Designing a minibinder against 5-hydroxyisourate hydrolase

The surface that the binder covered on 5-hydroxyisourate hydrolase from Hyphomicrobiales consisted of several strands and their adjoining loops, drawn mostly from the two ends of the target's chain. All structures and binding outcomes described here came from computation, and none was measured.

The target's sequence was: MAGLSTHVLDTSNGLPAPGLKIELWSGDGKNLLNEAVTNQDGRTDVPLLSADDASDGFYEIKFFAGDYLTGRGEEDAFYDVISIRFRFDTGRPHHHIPLLLSPFGYSTYRGS

The 75-residue binder began as: SRKRAIATRVILRLFKAEGYDEEFIRESIRDFFREYPNKRFRSPLEMVVDIIKFIAEEAGEPDYVVTYEEPEANQ

Modelled complex:
């Protein structure tokens, strides 16, 4: 059954982004389903969403990029929260949605 | 270059975590720059995005959808 994972990399220096807070929300924005903090590898120690809890439909991942950037010394960080809304398809083996973060840009994609 | 060094590091971390062989990744990065020797990049992020698209195409994984945002004020 599919689960949800992420990986946060800081593209300004090419290193993982540890200590970055993540929230997973239901697609309607009404229910906080999980929260995590990235580890030293920029990943979470457990999946953001387990296969048993997953259903078809939209979810929203909130990356607290502003707090991360401020914590590493960037006063007045440009980003606050980066939100990614995506469709979860329980028919796929899993969903991996990395965040590639820079001070003034980011990218995401659906990984394998 | 500094941009290429950063981009290489990011690509290795991303794709090794996704189960790709390290030598495949490194050869793919070399192939990218051989195919686009004169392409200019404004940032490591822009370079990483293009390399990801290239590797996904080379691996036969067309489902990689890459989205990014880079403020125009910084270019």

The binder's first helix lay over target L9, T11 and G14, its third helix met target Y106 and Y109, and a short strand paired with the backbone of target Y106 and T108. Mutations always refer to the binder. Each variant was made from the baseline, the best design so far, which changed only when a variant surpassed it.

After I6Y, Y20S and I52F, the predicted affinity was far lower. In the baseline, I6 on the first helix rested against target N13, loop residue Y20 grazed target S112, and I52 on the third helix lay against target Y109. The variant could not be placed reliably on the target. Aromatic rings may have crowded sites that fitted isoleucine, but the mutations were not tested separately.

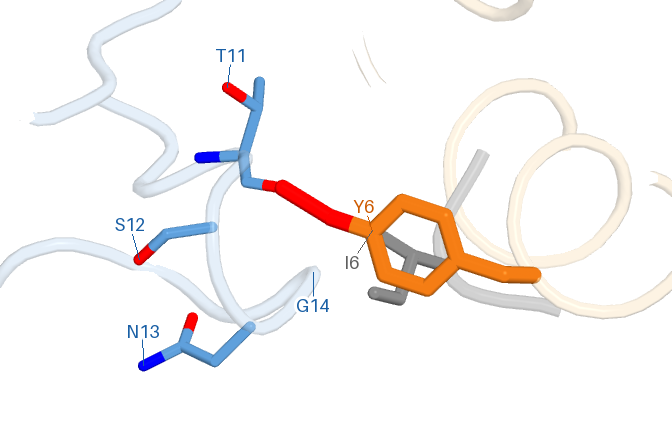
I6Y is shown with target T11, S12, N13 and G14; in the close-ups, old side chains are gray, new ones orange and target residues blue. Dashes in these pictures mark polar contacts in a single prediction; the discussion ignores those that don't recur across predictions.

Relative to the baseline, L14F and E18S made a much poorer predicted binder. Both sat on the first helix, where L14 had nestled among target L9, P98, L100 and Y109, and E18 had hydrogen-bonded to target Y109 and the backbone of target S112. No dependable complex emerged. Phenylalanine may have been too bulky for the hydrophobic patch, and serine too short to reach the polar partners.

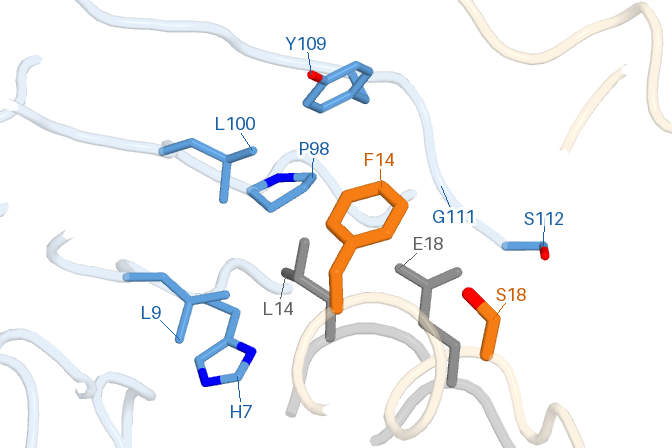
L14F and E18S are shown with target L9, P98, L100, Y109 and S112.

The V10F and L45F variant was set against the baseline, and its predicted binding was far inferior. V10 on the first helix had contacted target T11 and G14, while L45 on the third had contacted target T11, G105 and Y106. The binding mode became uncertain, possibly because two large rings now competed for the space around target T11.

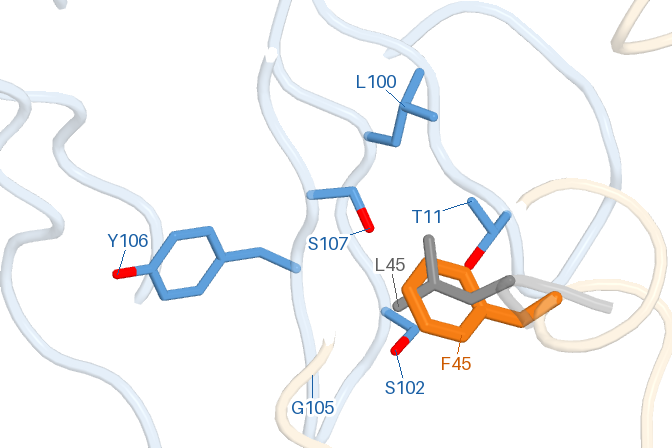
L45F is shown with target T11, G105 and Y106.

After A17Q and L45N, the modelled affinity was lower. On the first helix, Q17 formed a hydrogen bond to target R43, which alanine had only brushed. N45 hydrogen-bonded to target T11, S102 and S107 but gave up leucine's packing against target G105 and Y106. Binder T67 also lost its backbone bond to target S107. Polar groups must shed water to pair at an interface, so the new bonds may not have repaid the lost packing.

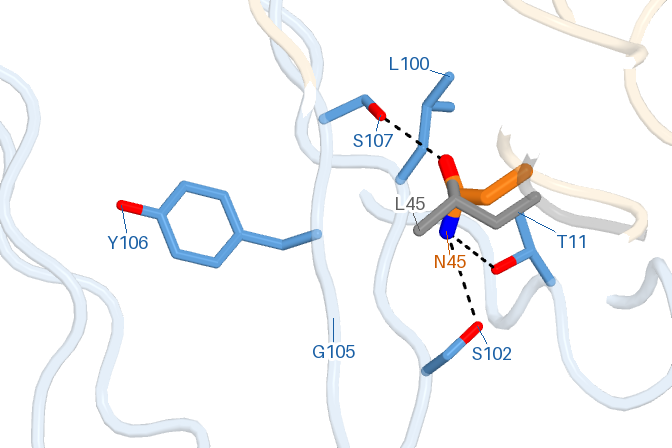
L45N is shown with target T11, S102, G105, Y106 and S107.

Relative to the baseline, I6R, E18Q and Y68A gave a far weaker predicted binder. They put a charge where I6 had met target N13, neutralized the glutamate that bonded to target Y109 and S112, and removed a strand side chain lying loosely beside target Y106 and S107. With no trustworthy model of the complex, the loss could not be traced to any one of them.

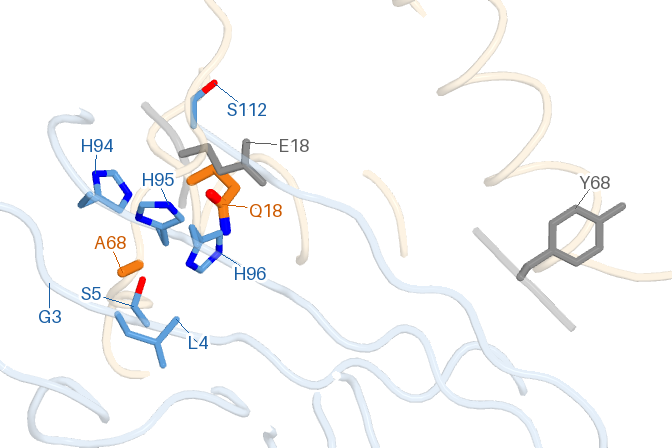
E18Q and Y68A are shown near target H94, H95, H96 and S112, with the variant laid onto the baseline's pose.

The R13E, L45I, Y68F and N74L variant proved inferior to the baseline in predicted binding. On the first helix, E13 kept arginine's contacts with target L9 and P16 and added target H7, but brought a negative charge close to target D41. I45 exchanged target G105 for target L100, F68 settled against target S107, and L74 in the tail reached target F104. Charge repulsion may have outweighed the added packing.

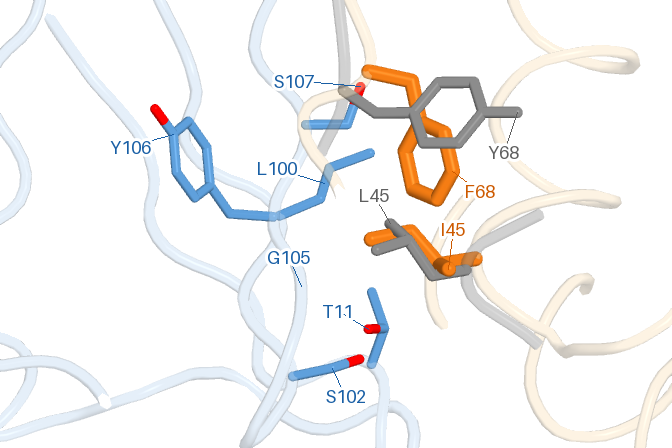
L45I and Y68F are shown with target T11, L100, G105, Y106 and S107.

After V10D, L14V, E18F and V48L, the expected affinity fell sharply. V10D placed a charge at the contact with target T11 and G14, L14V shortened the side chain reaching target P98 and L100, and E18F removed a hydrogen-bonding group. V48L enlarged a third-helix residue just short of target L100. The model found no convincing placement, and any of these mutations could have contributed.

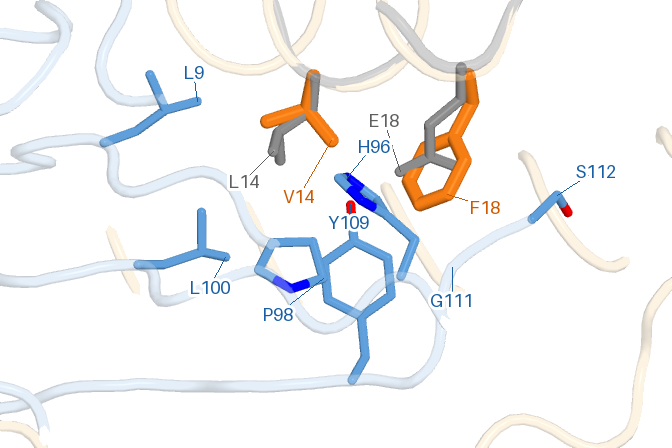
E18F and L14V are shown with target L9, H96, P98, L100 and Y109, with the variant laid onto the baseline's pose.

Relative to the baseline, R2L and E69M made a roughly equivalent predicted binder. Position 2, at the start of the first helix, lost only a glancing contact with target S12. In the strand, M69 kept both the backbone pairing and the packing that glutamate had made with target Y106. Main-chain hydrogen bonds are open to most residues, which probably explained the tolerance.

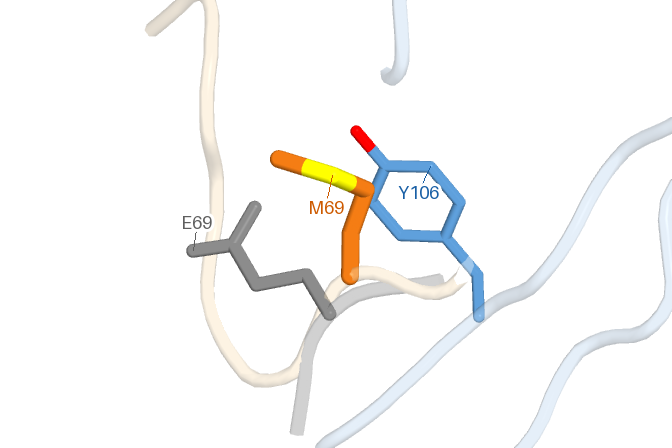
E69M is shown with target Y106.

The E69D variant was compared with the baseline, and its predicted binding was about the same. The shorter aspartate no longer leaned on target Y106, but it retained the backbone pairing and gained a hydrogen bond involving the main chain with target Y79. Here too the backbone seemed to matter more than the side chain.

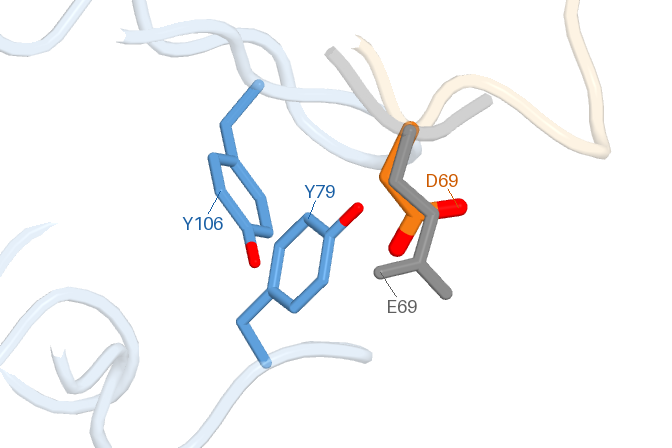
E69D is shown with target Y79 and Y106.

After R13L, the predicted affinity was higher. Arginine had lain against target L9 and P16, and leucine kept both while adding target L15. These neighbors were all nonpolar, so a compact hydrocarbon side chain probably suited them better than either arginine or the glutamate tried earlier. The gain came although binder Y64 lost its hydrogen bond to target S112. This variant became the baseline.

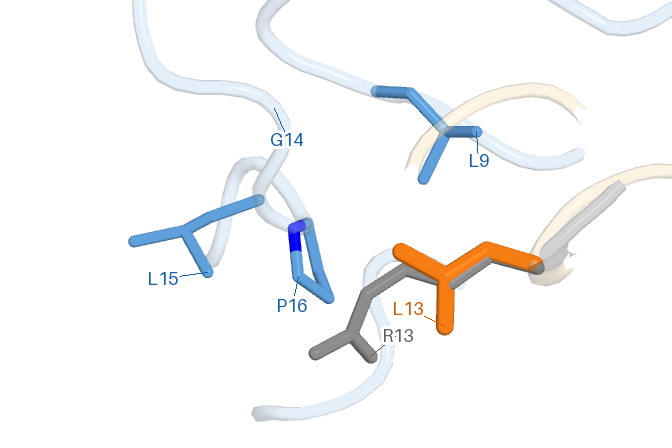
R13L is shown with target L9, G14, L15 and P16.

Relative to the new baseline, L14Q, Y20S, Y64Q and Y68M made a much poorer predicted binder. Q14 hydrogen-bonded to target Y109 but withdrew from target L9 and L100, while binder E18 lost its own bond to target Y109. In the loop before the strand, Q64 gave up tyrosine's packing against target Y109 and G111, and binder D63 lost its salt bridge to target R92. S20 no longer touched the target, and M68 made a backbone bond with target Y106. The loss of nonpolar cover around target Y109 was a plausible cause.

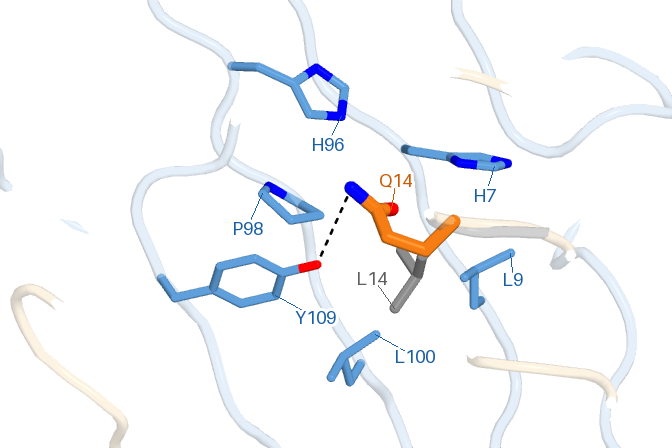
L14Q is shown with target L9, P98, L100 and Y109.

The E69H, P71V and A73P variant was set against the baseline, and its predicted binding was superior. H69 preserved the contacts with target Y106. Just beyond the strand, V71 contacted target F78 and formed a backbone hydrogen bond with target F104, against which proline had only rested. P73 reached target F104 where alanine had made no lasting contact. Valine has the backbone NH that proline lacks, so extended strand pairing may have helped. All three mutations were carried forward.

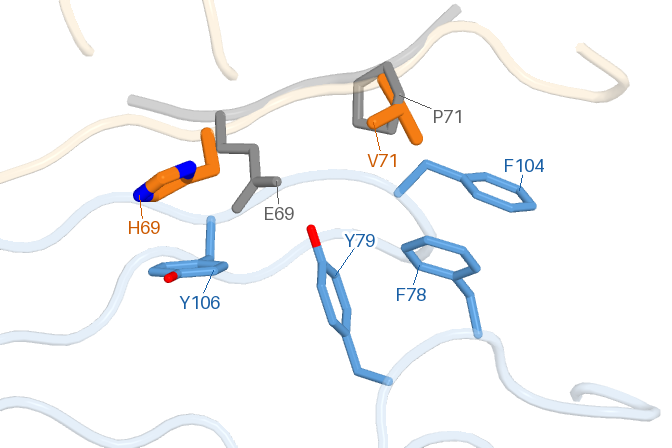
E69H and P71V are shown with target F78, Y79, F104 and Y106.

After E18A, the computed affinity was lower. Glutamate had lain against target H96 and hydrogen-bonded to target Y109 and the backbone of target S112, whereas alanine made no persistent contact. This single mutation isolated the contribution of E18, and suggested that a long, hydrogen-bonding side chain was needed to bridge to the target's C-terminal loop.

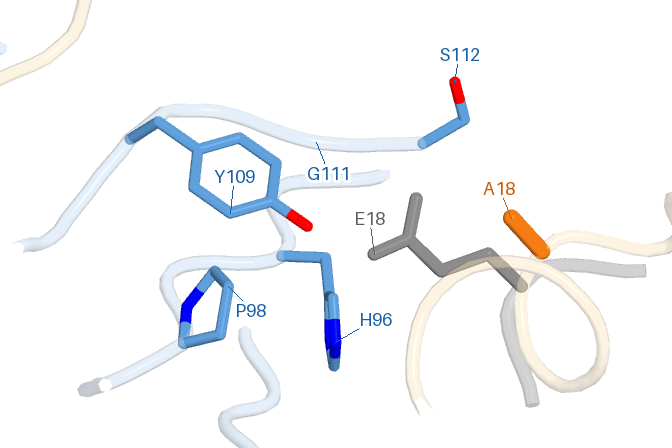
E18A is shown with target H96, Y109 and S112.

Relative to the baseline, V66I, Y68A, V71I and P73E gave a weaker predicted binder. Along the strand and its flanking loops, I66 still met target Y109, I71 kept valine's contacts with target F78 and F104, and E73 still lay against target F104. A68 largely lost tyrosine's contact with target S107. So small a change in contacts left the decline mostly unexplained.

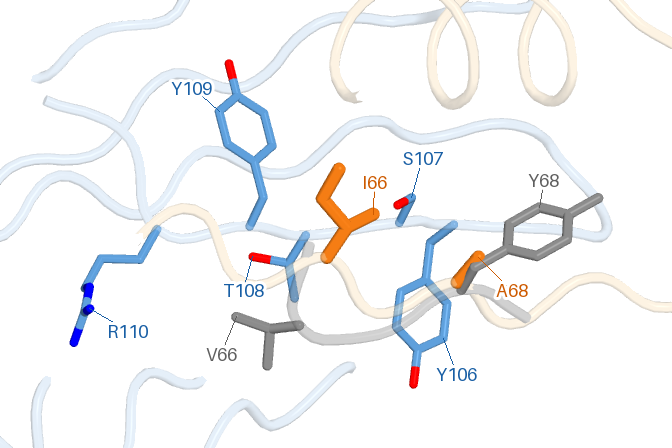
V66I and Y68A are shown with target Y106, S107 and Y109.

The I6A, V10I, L13F and V71I variant was far inferior to the baseline in modelled binding. A6 only skimmed target N13, against which isoleucine had packed. The larger I10 and F13 reached the same target residues as before, and I71 added packing with target F104. Binder E18, however, lost its contact with target H96 and its bond to target Y109. The altered side chains may have shifted the first helix, with effects felt at its far end.

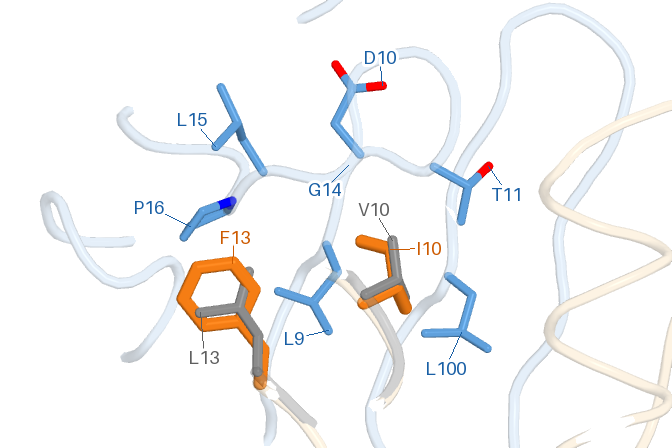
V10I and L13F are shown with target L9, T11, G14 and P16.

After F15S, V49I and E70Y, the predicted affinity was lower. S15 on the first helix lost a faint contact with target Y109, while I49 on the third gained packing against target S107. In the strand, Y70 sat more loosely on target G105 than glutamate had, and binder P73 left target F104. New contacts from binder Y20 to target S112 and from binder H69 to target Y79 apparently did not compensate.

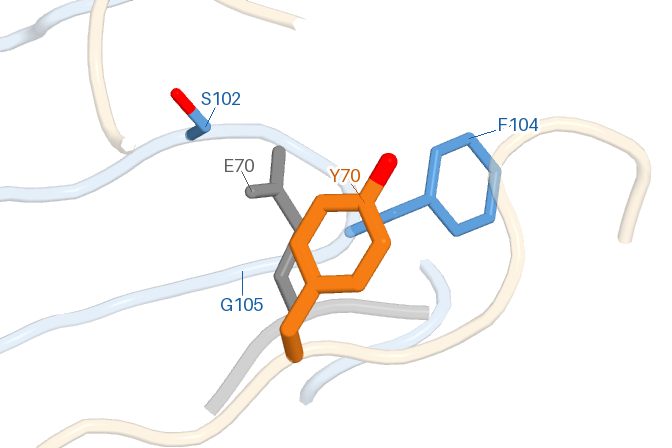
E70Y is shown with target S102, F104 and G105.

Relative to the baseline, I51M and V65N made a better predicted binder. Position 51 on the third helix stayed away from the target, and loop position 65 only grazed target T108 and Y109, before and after. Nearby, binder V48 gained contact with target L100, binder Y64 met target R110, and binder T67 added a hydrogen bond to the backbone of target T108. The benefit therefore seemed indirect. Both mutations were kept.

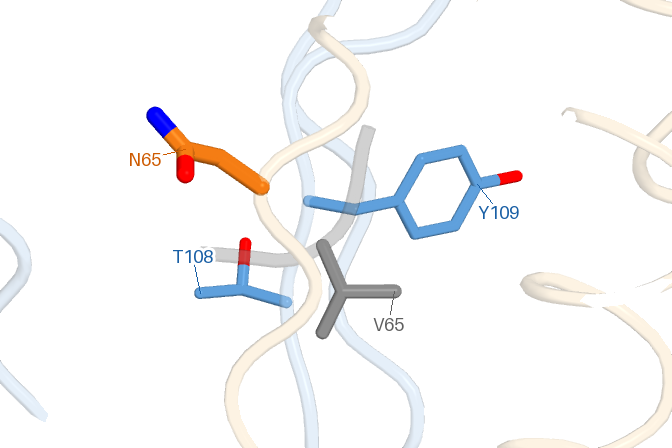
V65N is shown with target T108 and Y109.

The T8S, V48A, V49A and E61K variant was compared with the baseline, and its predicted binding was superior. Position 8 remained out of contact. On the third helix, A48 drew back from target L100, and A49, like valine, scarcely reached target S107. In the following loop, K61 hydrogen-bonded to target S112, which glutamate had only brushed. Binder V10, L14 and A17 gained contacts with target L100, H7 and R43, respectively, although binder T67 lost its added bond. The smaller side chains may have let the first helix settle closer. All four mutations entered the baseline.

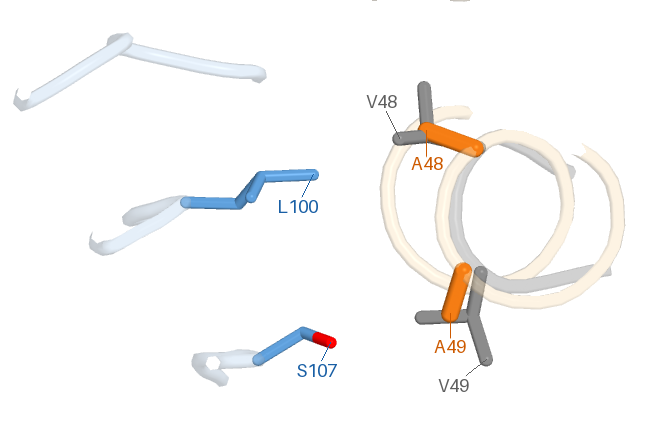
V48A and V49A are shown with target L100 and S107.

After A48W and K61T, the predicted affinity was far lower. W48 pressed against target T11 and L100, and T61 lost lysine's hydrogen bond to target S112. Binder I6, L14 and L45 lost contact with target N13, H7 and T11, respectively. Tryptophan may have acted as a wedge, making contacts at its neighbors' expense, although the lost bond could also have mattered.

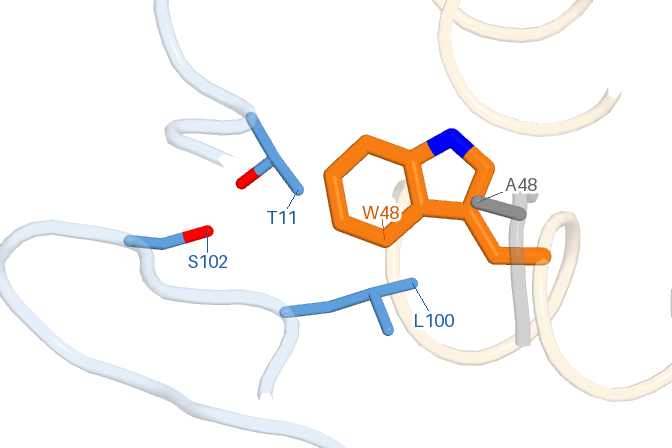
A48W is shown with target T11, L100 and S102.

The best design was thus the baseline carrying T8S, R13L, V48A, V49A, I51M, E61K, V65N, E69H, P71V and A73P. It was confidently modelled on the target and predicted to bind far better than the starting design.

Its sequence was: SRKRAIASRVILLLFKAEGYDEEFIRESIRDFFREYPNKRFRSPLEMAADMIKFIAEEAGKPDYNVTYHEVEPNQ

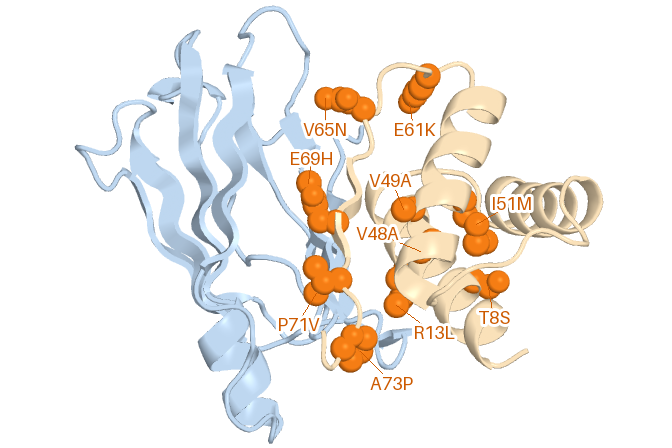
The final complex is shown with the target in pale blue, the binder in pale orange and the side chains that differ from the start as orange spheres.

The predictions favored a binder that covered target L9, T11, P16, L100 and Y109 with medium-sized aliphatic side chains, supplied by V10, L13, L14, L45 and I52, with I6 at the edge and a small residue at position 48. At the target's C-terminal loop they favored polar reach: binder E18 bonded to target Y109 and S112, K61 to target S112, and D63 to target R92 and R110, with the ring of binder Y64 alongside. They also favored backbone pairing from binder positions 67, 69 and 71 to target T108, Y106 and F104, with varied side chains tolerated at 69 and no proline at 71.

The predictions disfavored shortening E18, and they went against variants with new aromatic bulk on the helical contact faces, polar residues at positions 10, 14 or 45, or an acid near target D41. Only R13L and E18A isolated a clear gain or loss, so the other preferences were largely inferred from mutations made together.